# Nanobody variants against a Bacteroidota glyoxalase

The target is a glyoxalase from Bacteroidota.

Target sequence: MKVQIWANLGVKDVAKTKAFYTQLGITKNSGHESNDLTSFIFGDEGFVIHFFKDEQLKQAMKSDLADLTKGNEVIFTISAETEAEVNEWATKVEAAGGTVFDPPKAFQGMYGCAFADPDGHKFNILKWK

Starting nanobody, numbered sequentially along the chain: QVQLQESGGGLVQAGGSLRLSCAASRSISVFFATNWYRQPPGMQRELVATIFNIGILSYADSVKGRFTISRDRARNTVYLQMNSLKPEDTGVYYCNAEEMLPKPGDWSYYWGQGTQVTVSS

Modelled complex:
């Protein structure tokens, strides 16, 4: 059996999370259907992120969850092949109700942007080479 | 293949208790989620409780505080303890398991045949 890794993140409103990532065009991981979980598949390698309602995720963490209004420990990087793809990501995020907190720009041989989902989970989109 | 076998249903007076069991023919540790559904007479099947493999428990609002889902990995069995039963809890209770396959987005689903629970006034 191959060893796999995936992420579990906490959200306040599963339906809102589902709408956001669906509107971004990210593939739904349609294995489980409930009001307490939505799941999506990121990238060509199929990285899964499960979005559990905060109360549910807290059970597994056996502690309080991080307060994302005060800071983040994790940023997820998604690669892009072209600058146009980076720009398209930023446009789609704004339209879907996310926050582009670092607009598309060139820097040090790269082109990228950064955004937060409705709960404050952070991503950046990077094109290099 | 996975087979799921429910047991523990029956006739009980309102306010009483029942414990349902769902025995799996393979290790329950491979399931992403194990669910109890119920189908009341003349109604659609509805989700009652879920246990996720990472230990998260989830309940329908109508059963919170009265029903408890649990598992025994050594016996490959998931349980539904049903307390303070009401006539509206009457229905066929189904065990369901969800297995996330190695290819992302691929799932297998397994269903038991159901066990009847009847709660009389």
């Amino acid at each position: 059996m191959k060893v796999q890794i995936w992420a579990n993140l906490g959200v306040k409103d599963v339906a809102k999370t589902k709408a956001f990532y669906t509107q971004l065009g990210i593939t739904k991981n349609s294995g489980h259907e409930s009001n307490d979980l939505t799941s999506f598949i990121f990238g060509d390698e199929g990285f899964v992120i499960h979005f559990f309602k905060d109360e549910q995720l807290k059970q597994a963490m056996k502690s309080d969850l991080a307060d994302l209004t005060k800071g983040n420990e994790v940023i997820f990087t998604i690669s892009a092949e072209t600058e146009a793809e980076v720009n398209e990501w930023a446009t789609k995020v704004e339209a879907a109700g996310g926050t582009v907190f670092d607009p598309p720009k060139a820097f040090q041989g790269m082109y990228g942007c950064a955004f937060a989902d409705p709960d404050g989970h952070k991503f950046n989109i990077l094109k290099w080479k | 293949q996975v087979q799921l076998q429910e047991s523990g249903g029956g006739l009980v007076q309102a306010g009483g208790s029942l414990r349902l069991s769902c025995a799996a023919s393979r290790s329950i540790s491979v399931f992403f989620a194990t669910n109890w559904y119920r189908q009341p007479p003349g109604m659609q099947r509805e989700l009652v409780a879920t246990i996720f493999n990472i230990g998260i428990l989830s309940y329908a609002d109508s059963v919170k505080g009265r029903f408890t889902i649990s598992r025994d990995r050594a016996r490959n069995t998931v349980y539904l303890q049903m307390n303070s039963l009401k006539p509206e809890d009457t229905g066929v209770y189904y065990c369901n398991a969800e297995e996330m396959l190695p290819k992302p987005g691929d799932w297998s689903y397994y269903w038991g045949q159901g066990t009847q629970v009847t709660v009389s006034s």

All structures and binding outcomes described here came from computation, and none was measured.

## CDR1 and CDR3 near target Leu37 and Asn29

The first variant combined p.Phe32Leu in CDR1 with p.Gly105Pro in CDR3, and was expected to reduce affinity relative to the starting design, which served as the baseline. Binder Phe32 had rested against target Leu37 and His50, while Gly105 only grazed target Asn29 and Ile41. The variant could not be placed reliably on the target. Leucine removed an aromatic ring and proline restricted the loop backbone, so either could have been responsible.

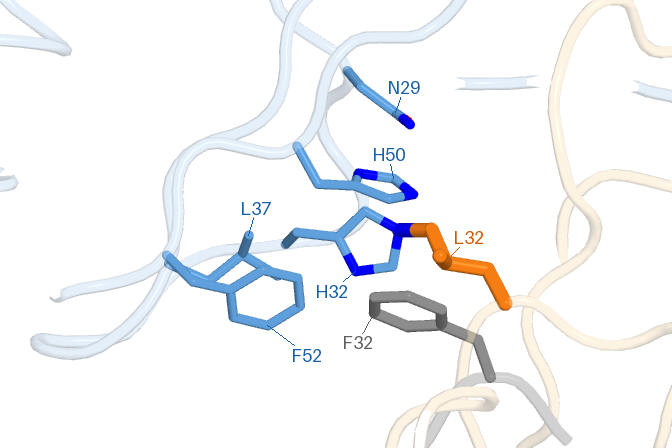
The p.Phe32Leu replacement near target Leu37 and His50, with the old side chain in gray, the new one in orange and target residues in blue. In every panel, a dashed line is a polar contact in that particular model; only those that persist from model to model count as bonds in the text.

On its own, p.Phe32Leu was also expected to reduce affinity. The binding mode was again uncertain, so proline was not needed to unsettle it. Leucine is hydrophobic, but it probably could not cover target Leu37 and His50 as the broad, flat phenyl ring had.

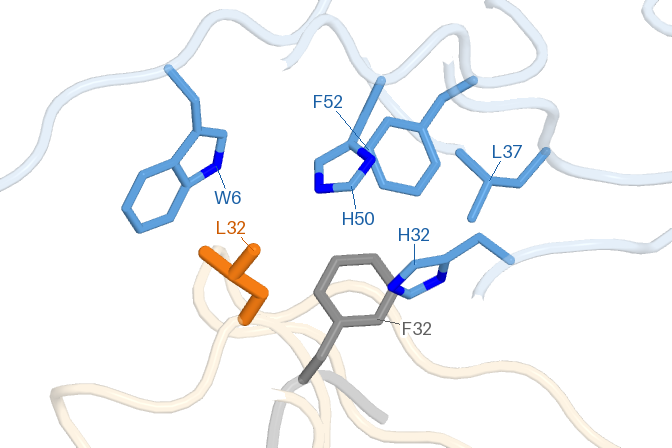
The p.Phe32Leu replacement with target Trp6, His32, Leu37, His50 and Phe52.

## CDR2 against the target helix

With p.Ile56Tyr in CDR2, the expectation was a large reduction in affinity. Binder Ile56 had nestled between target Phe52, on a strand, and Gln56 and Ala60, on a helix. No dependable complex emerged with tyrosine, whose longer, rigid side chain may have been too much for that space.

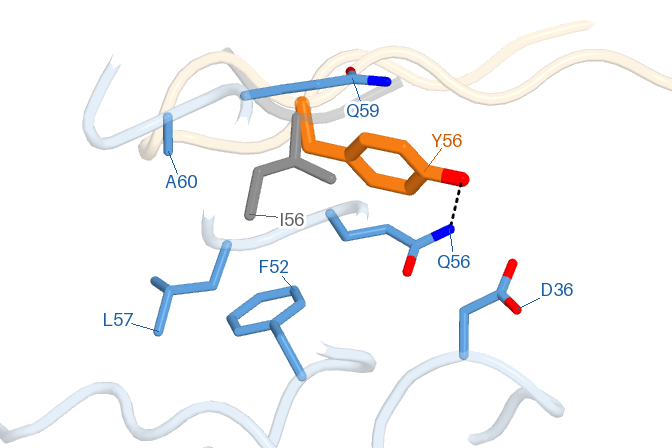
The p.Ile56Tyr replacement among target Phe52, Gln56, Gln59 and Ala60.

The next variant, p.Ile56Leu, was expected to reduce affinity sharply too, and its position on the target was unresolved. Leucine matches isoleucine in size but branches one carbon farther from the backbone. This suggested that the fit against target Phe52 and the helix depended on shape as well as bulk.

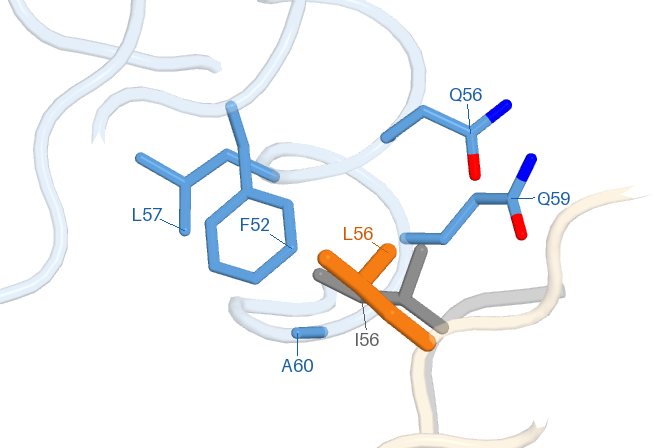
The p.Ile56Leu replacement beside target Phe52, Gln56 and Ala60.

## CDR3 along the target loop from Asn29 to His32

In CDR3, p.Trp107Ala was expected to reduce affinity. Binder Trp107 had hydrogen-bonded to target Asn29 and lain across Asn29 and Gly31. Alanine has neither the indole's surface nor its NH donor, which plausibly explained why the model found no convincing arrangement for the complex.

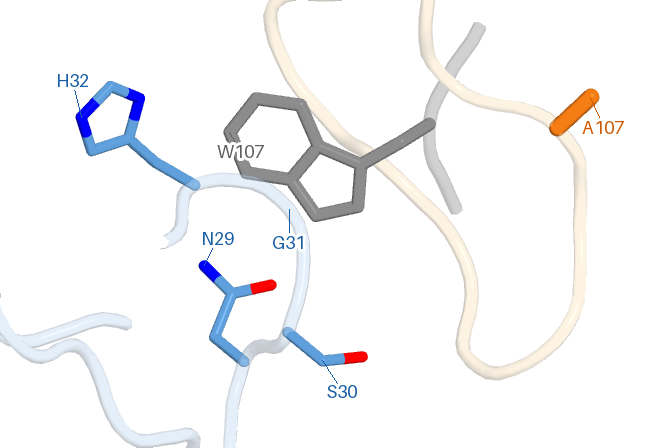
The p.Trp107Ala variant laid onto the earlier design's pose, near target Asn29 and Gly31.

Shortening an acidic side chain in CDR3, p.Glu98Asp, was expected to enhance affinity. Binder Glu98 had both pressed against target His32 and hydrogen-bonded to it, and Asp98 kept only the hydrogen bond. The contacts alone did not explain the gain, though a shorter side chain may give up less freedom when it holds a carboxylate against histidine. This variant became the baseline.

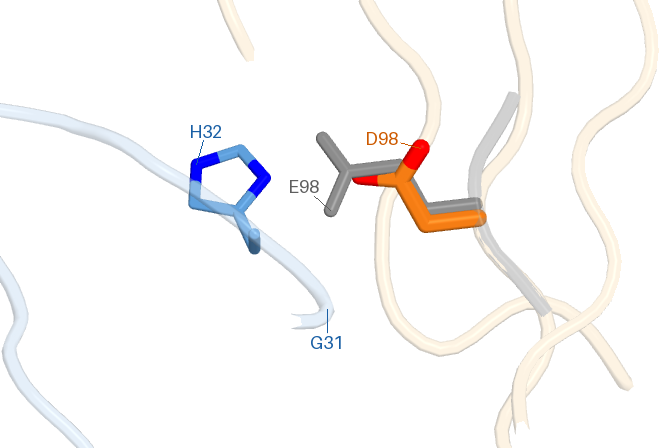
The p.Glu98Asp replacement next to target Gly31 and His32.

A steep reduction in affinity was expected from p.Tyr109Leu, also in CDR3. Binder Tyr109 had lain against target Gly31 and hydrogen-bonded to its backbone, whereas the leucine variant had no well-defined placement. Glycine leaves the backbone exposed, and a flat ring probably sits on such a surface better than a branched aliphatic group does.

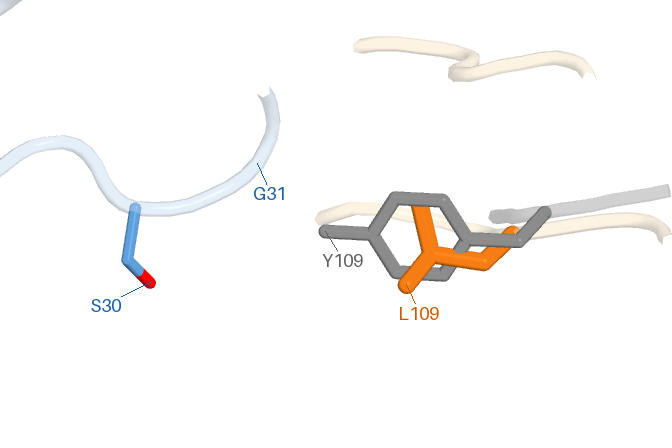
The p.Tyr109Leu replacement near target Ser30 and Gly31.

## Backbone contacts with target Gln56, Gln59 and Gln4

Together, p.Leu57Gln in CDR2 and p.Pro102Ala in CDR3 were expected to reduce affinity greatly. In the baseline, binder Leu57 made backbone hydrogen bonds to target Gln56 and Gln59, and Pro102 did the same with target Gln4. The new residues could in principle have kept these bonds, yet no trustworthy complex was obtained. Altered loop conformations were a possible cause, but the effects of the two replacements could not be separated.

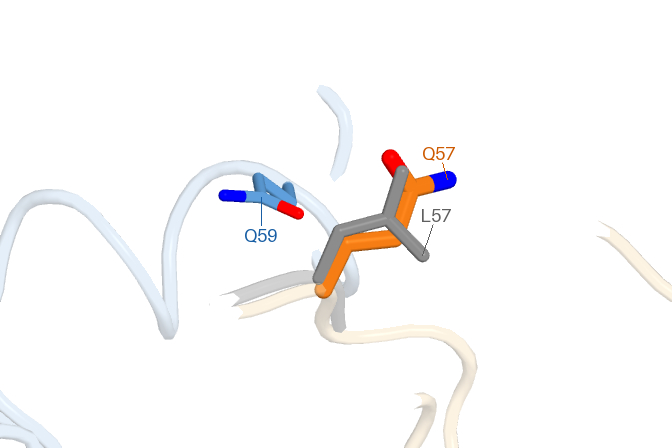
The p.Leu57Gln replacement near target Gln59.

For p.Leu57Ile alone, a large reduction in affinity was likewise expected, and the binding mode remained unclear. Because binder Leu57 bonded to the helix through its backbone, the contacts offered no direct explanation. Its side chain may have helped position CDR2 in a way that isoleucine could not reproduce.

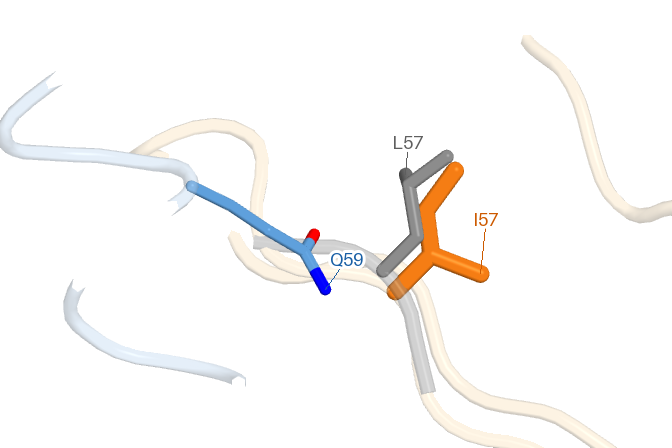
The p.Leu57Ile replacement beside target Gln59.

## Around target Asn29, His32 and Ser34

Back in CDR3, p.Trp107Asn was expected to reduce affinity substantially. The variant did not dock convincingly. Asparagine can donate a hydrogen bond, as tryptophan did to target Asn29, but it is much shorter and could hardly have covered Asn29 and Gly31. A donor alone was apparently not enough.

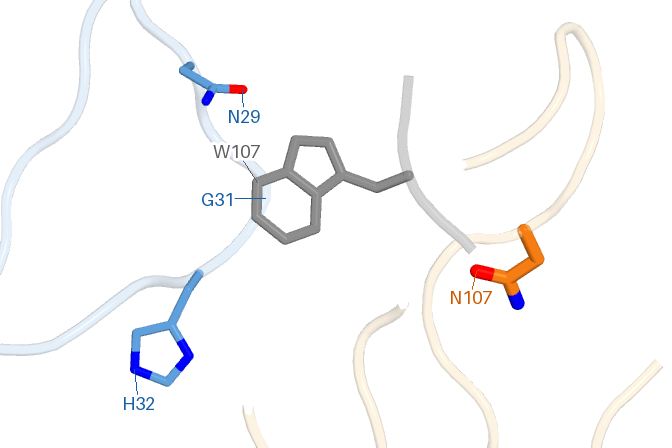
The p.Trp107Asn variant laid onto the earlier design's pose, with target Asn29, Gly31 and His32.

Pairing p.Val30Lys in CDR1 with p.Phe52Tyr in CDR2 was expected to enhance affinity. Neither valine nor lysine at binder position 30 touched the target consistently. Binder Tyr52 retained the old ring's contacts with target His32, Leu37 and Phe52, and added hydrogen bonds to His32 and Ser34. Binder Trp107 also came into contact with target His32.

A hydroxyl reaching polar partners at the edge of a hydrophobic patch was a plausible source of the gain, but neither replacement was tested alone. Both were carried into the new baseline, alongside Asp98.

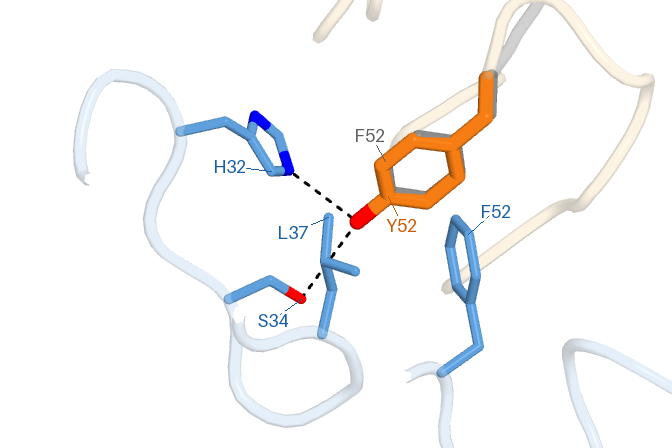
The p.Phe52Tyr replacement among target His32, Ser34, Leu37 and Phe52.

## CDR3 beside target Gly31, His32 and Ile41

Affinity was expected to be greatly reduced by p.Trp107Thr. Binder Trp107 now spanned target Asn29, Gly31 and His32 while still hydrogen-bonding to Asn29, and with threonine the complex could not be modelled reliably. Like alanine and asparagine, threonine probably lacked the reach and flat surface to cover this loop.

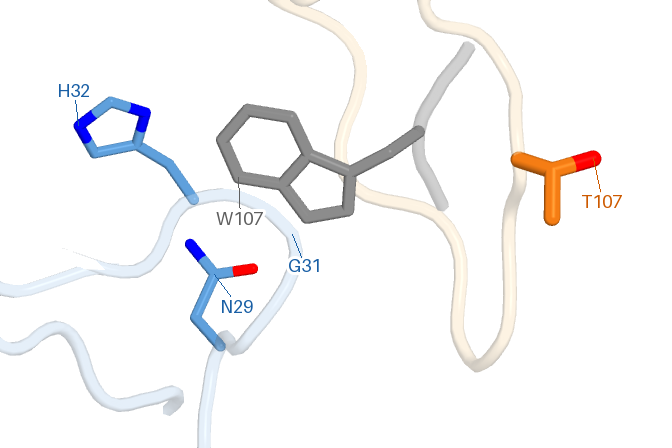
The p.Trp107Thr variant laid onto the earlier design's pose, beside target Asn29, Gly31 and His32.

Reversing a charge with p.Asp98Arg was expected to reduce affinity severely. Binder Asp98 had hydrogen-bonded to target His32, but the arginine variant settled into no clear binding mode. Arginine is long, positive and a hydrogen-bond donor, so it probably could not stand in for the carboxylate of either aspartate or glutamate.

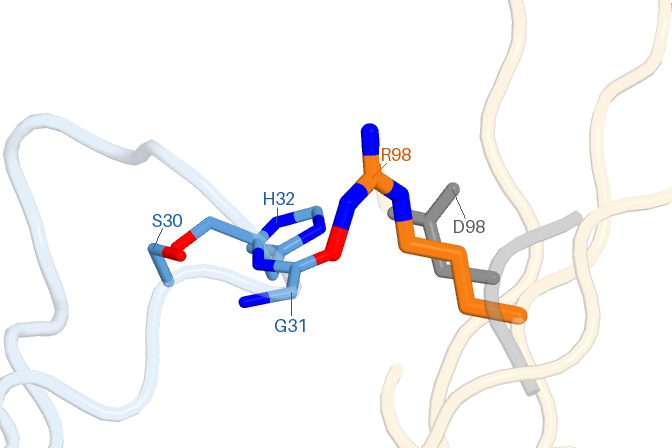
The p.Asp98Arg replacement near target Ser30, Gly31 and His32.

The p.Tyr109His variant was expected to enhance affinity. Binder His109 stayed against target Gly31 but lacked tyrosine's hydrogen bond to that backbone. Elsewhere, binder Ile54 lost contact with target Ala60, and binder Met100 with target Trp6. These losses did not account for the improvement, but the comparison with leucine suggested that a flat ring mattered more here than the hydrogen bond. His109 joined the baseline.

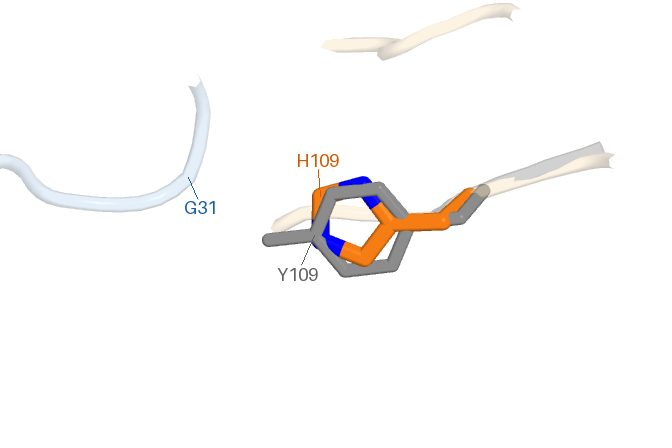
The p.Tyr109His replacement next to target Gly31.

Adding a methyl group in CDR3, p.Gly105Ala, was expected to reduce affinity. Like glycine, binder Ala105 only brushed target Asn29 and Ile41, and binder Met100 regained its contact with target Trp6, so the contacts left the result unexplained. The loop may favor a backbone conformation that glycine adopts more easily. Gly105 was retained.

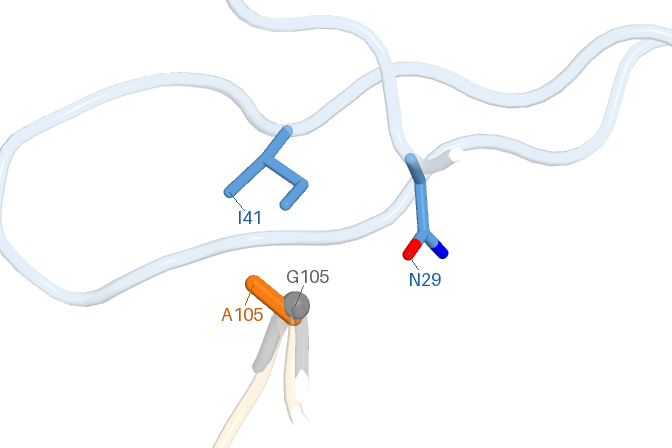
The p.Gly105Ala replacement near target Asn29 and Ile41.

## The complete interface

The best design overall carried p.Val30Lys, p.Phe52Tyr, p.Glu98Asp and p.Tyr109His. It was expected to enhance affinity greatly over the starting nanobody, and its interface was modelled with confidence.

Final sequence: QVQLQESGGGLVQAGGSLRLSCAASRSISKFFATNWYRQPPGMQRELVATIYNIGILSYADSVKGRFTISRDRARNTVYLQMNSLKPEDTGVYYCNADEMLPKPGDWSHYWGQGTQVTVSS

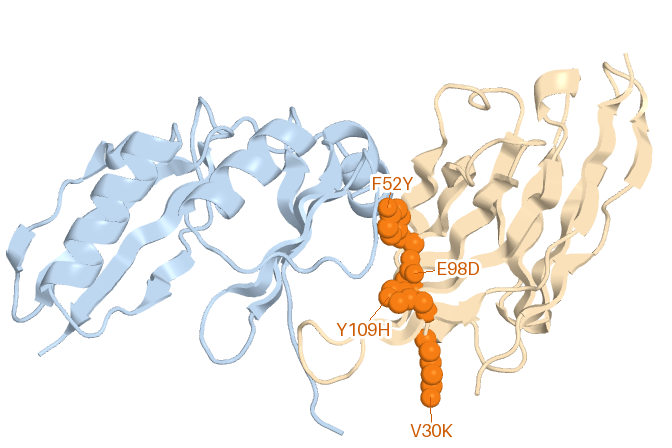
The whole final complex, with the target in pale blue, the binder in pale orange and side chains that differ from the start as orange spheres.

## What the predictions favored on this target

Target His32 was the hub of the modelled interface, contacted by binder Phe32, Ala33, Tyr52, Asp98 and Trp107. The predictions favored aromatic rings around it and a short acidic side chain at binder position 98. Phenylalanine at binder position 32 also covered target Leu37 and His50. Tyrosine at binder position 52 combined hydrophobic contact with hydrogen bonds to target His32 and Ser34, although it was only assessed together with Lys30.

Along target Asn29 and Gly31, the preference was for flat rings: a large tryptophan at binder position 107 and a compact histidine at 109. At the target helix, it was for the beta-branched isoleucine at binder position 56, next to Leu57 with its backbone hydrogen bonds. Binder Ser58 against target Asp36, Met100 against His50, Pro102 against Gln4 and Pro104 against Gly46 completed the interface, but none was varied on its own.

The predictions argued against leucine at binder position 32 or 109, small side chains at 107, arginine at 98 and the loss of Gly105. Even swapping leucine and isoleucine at binder position 56 or 57 carried a large predicted cost. The favored changes at the interface were modest adjustments that kept an existing ring or carboxylate against the same target residues.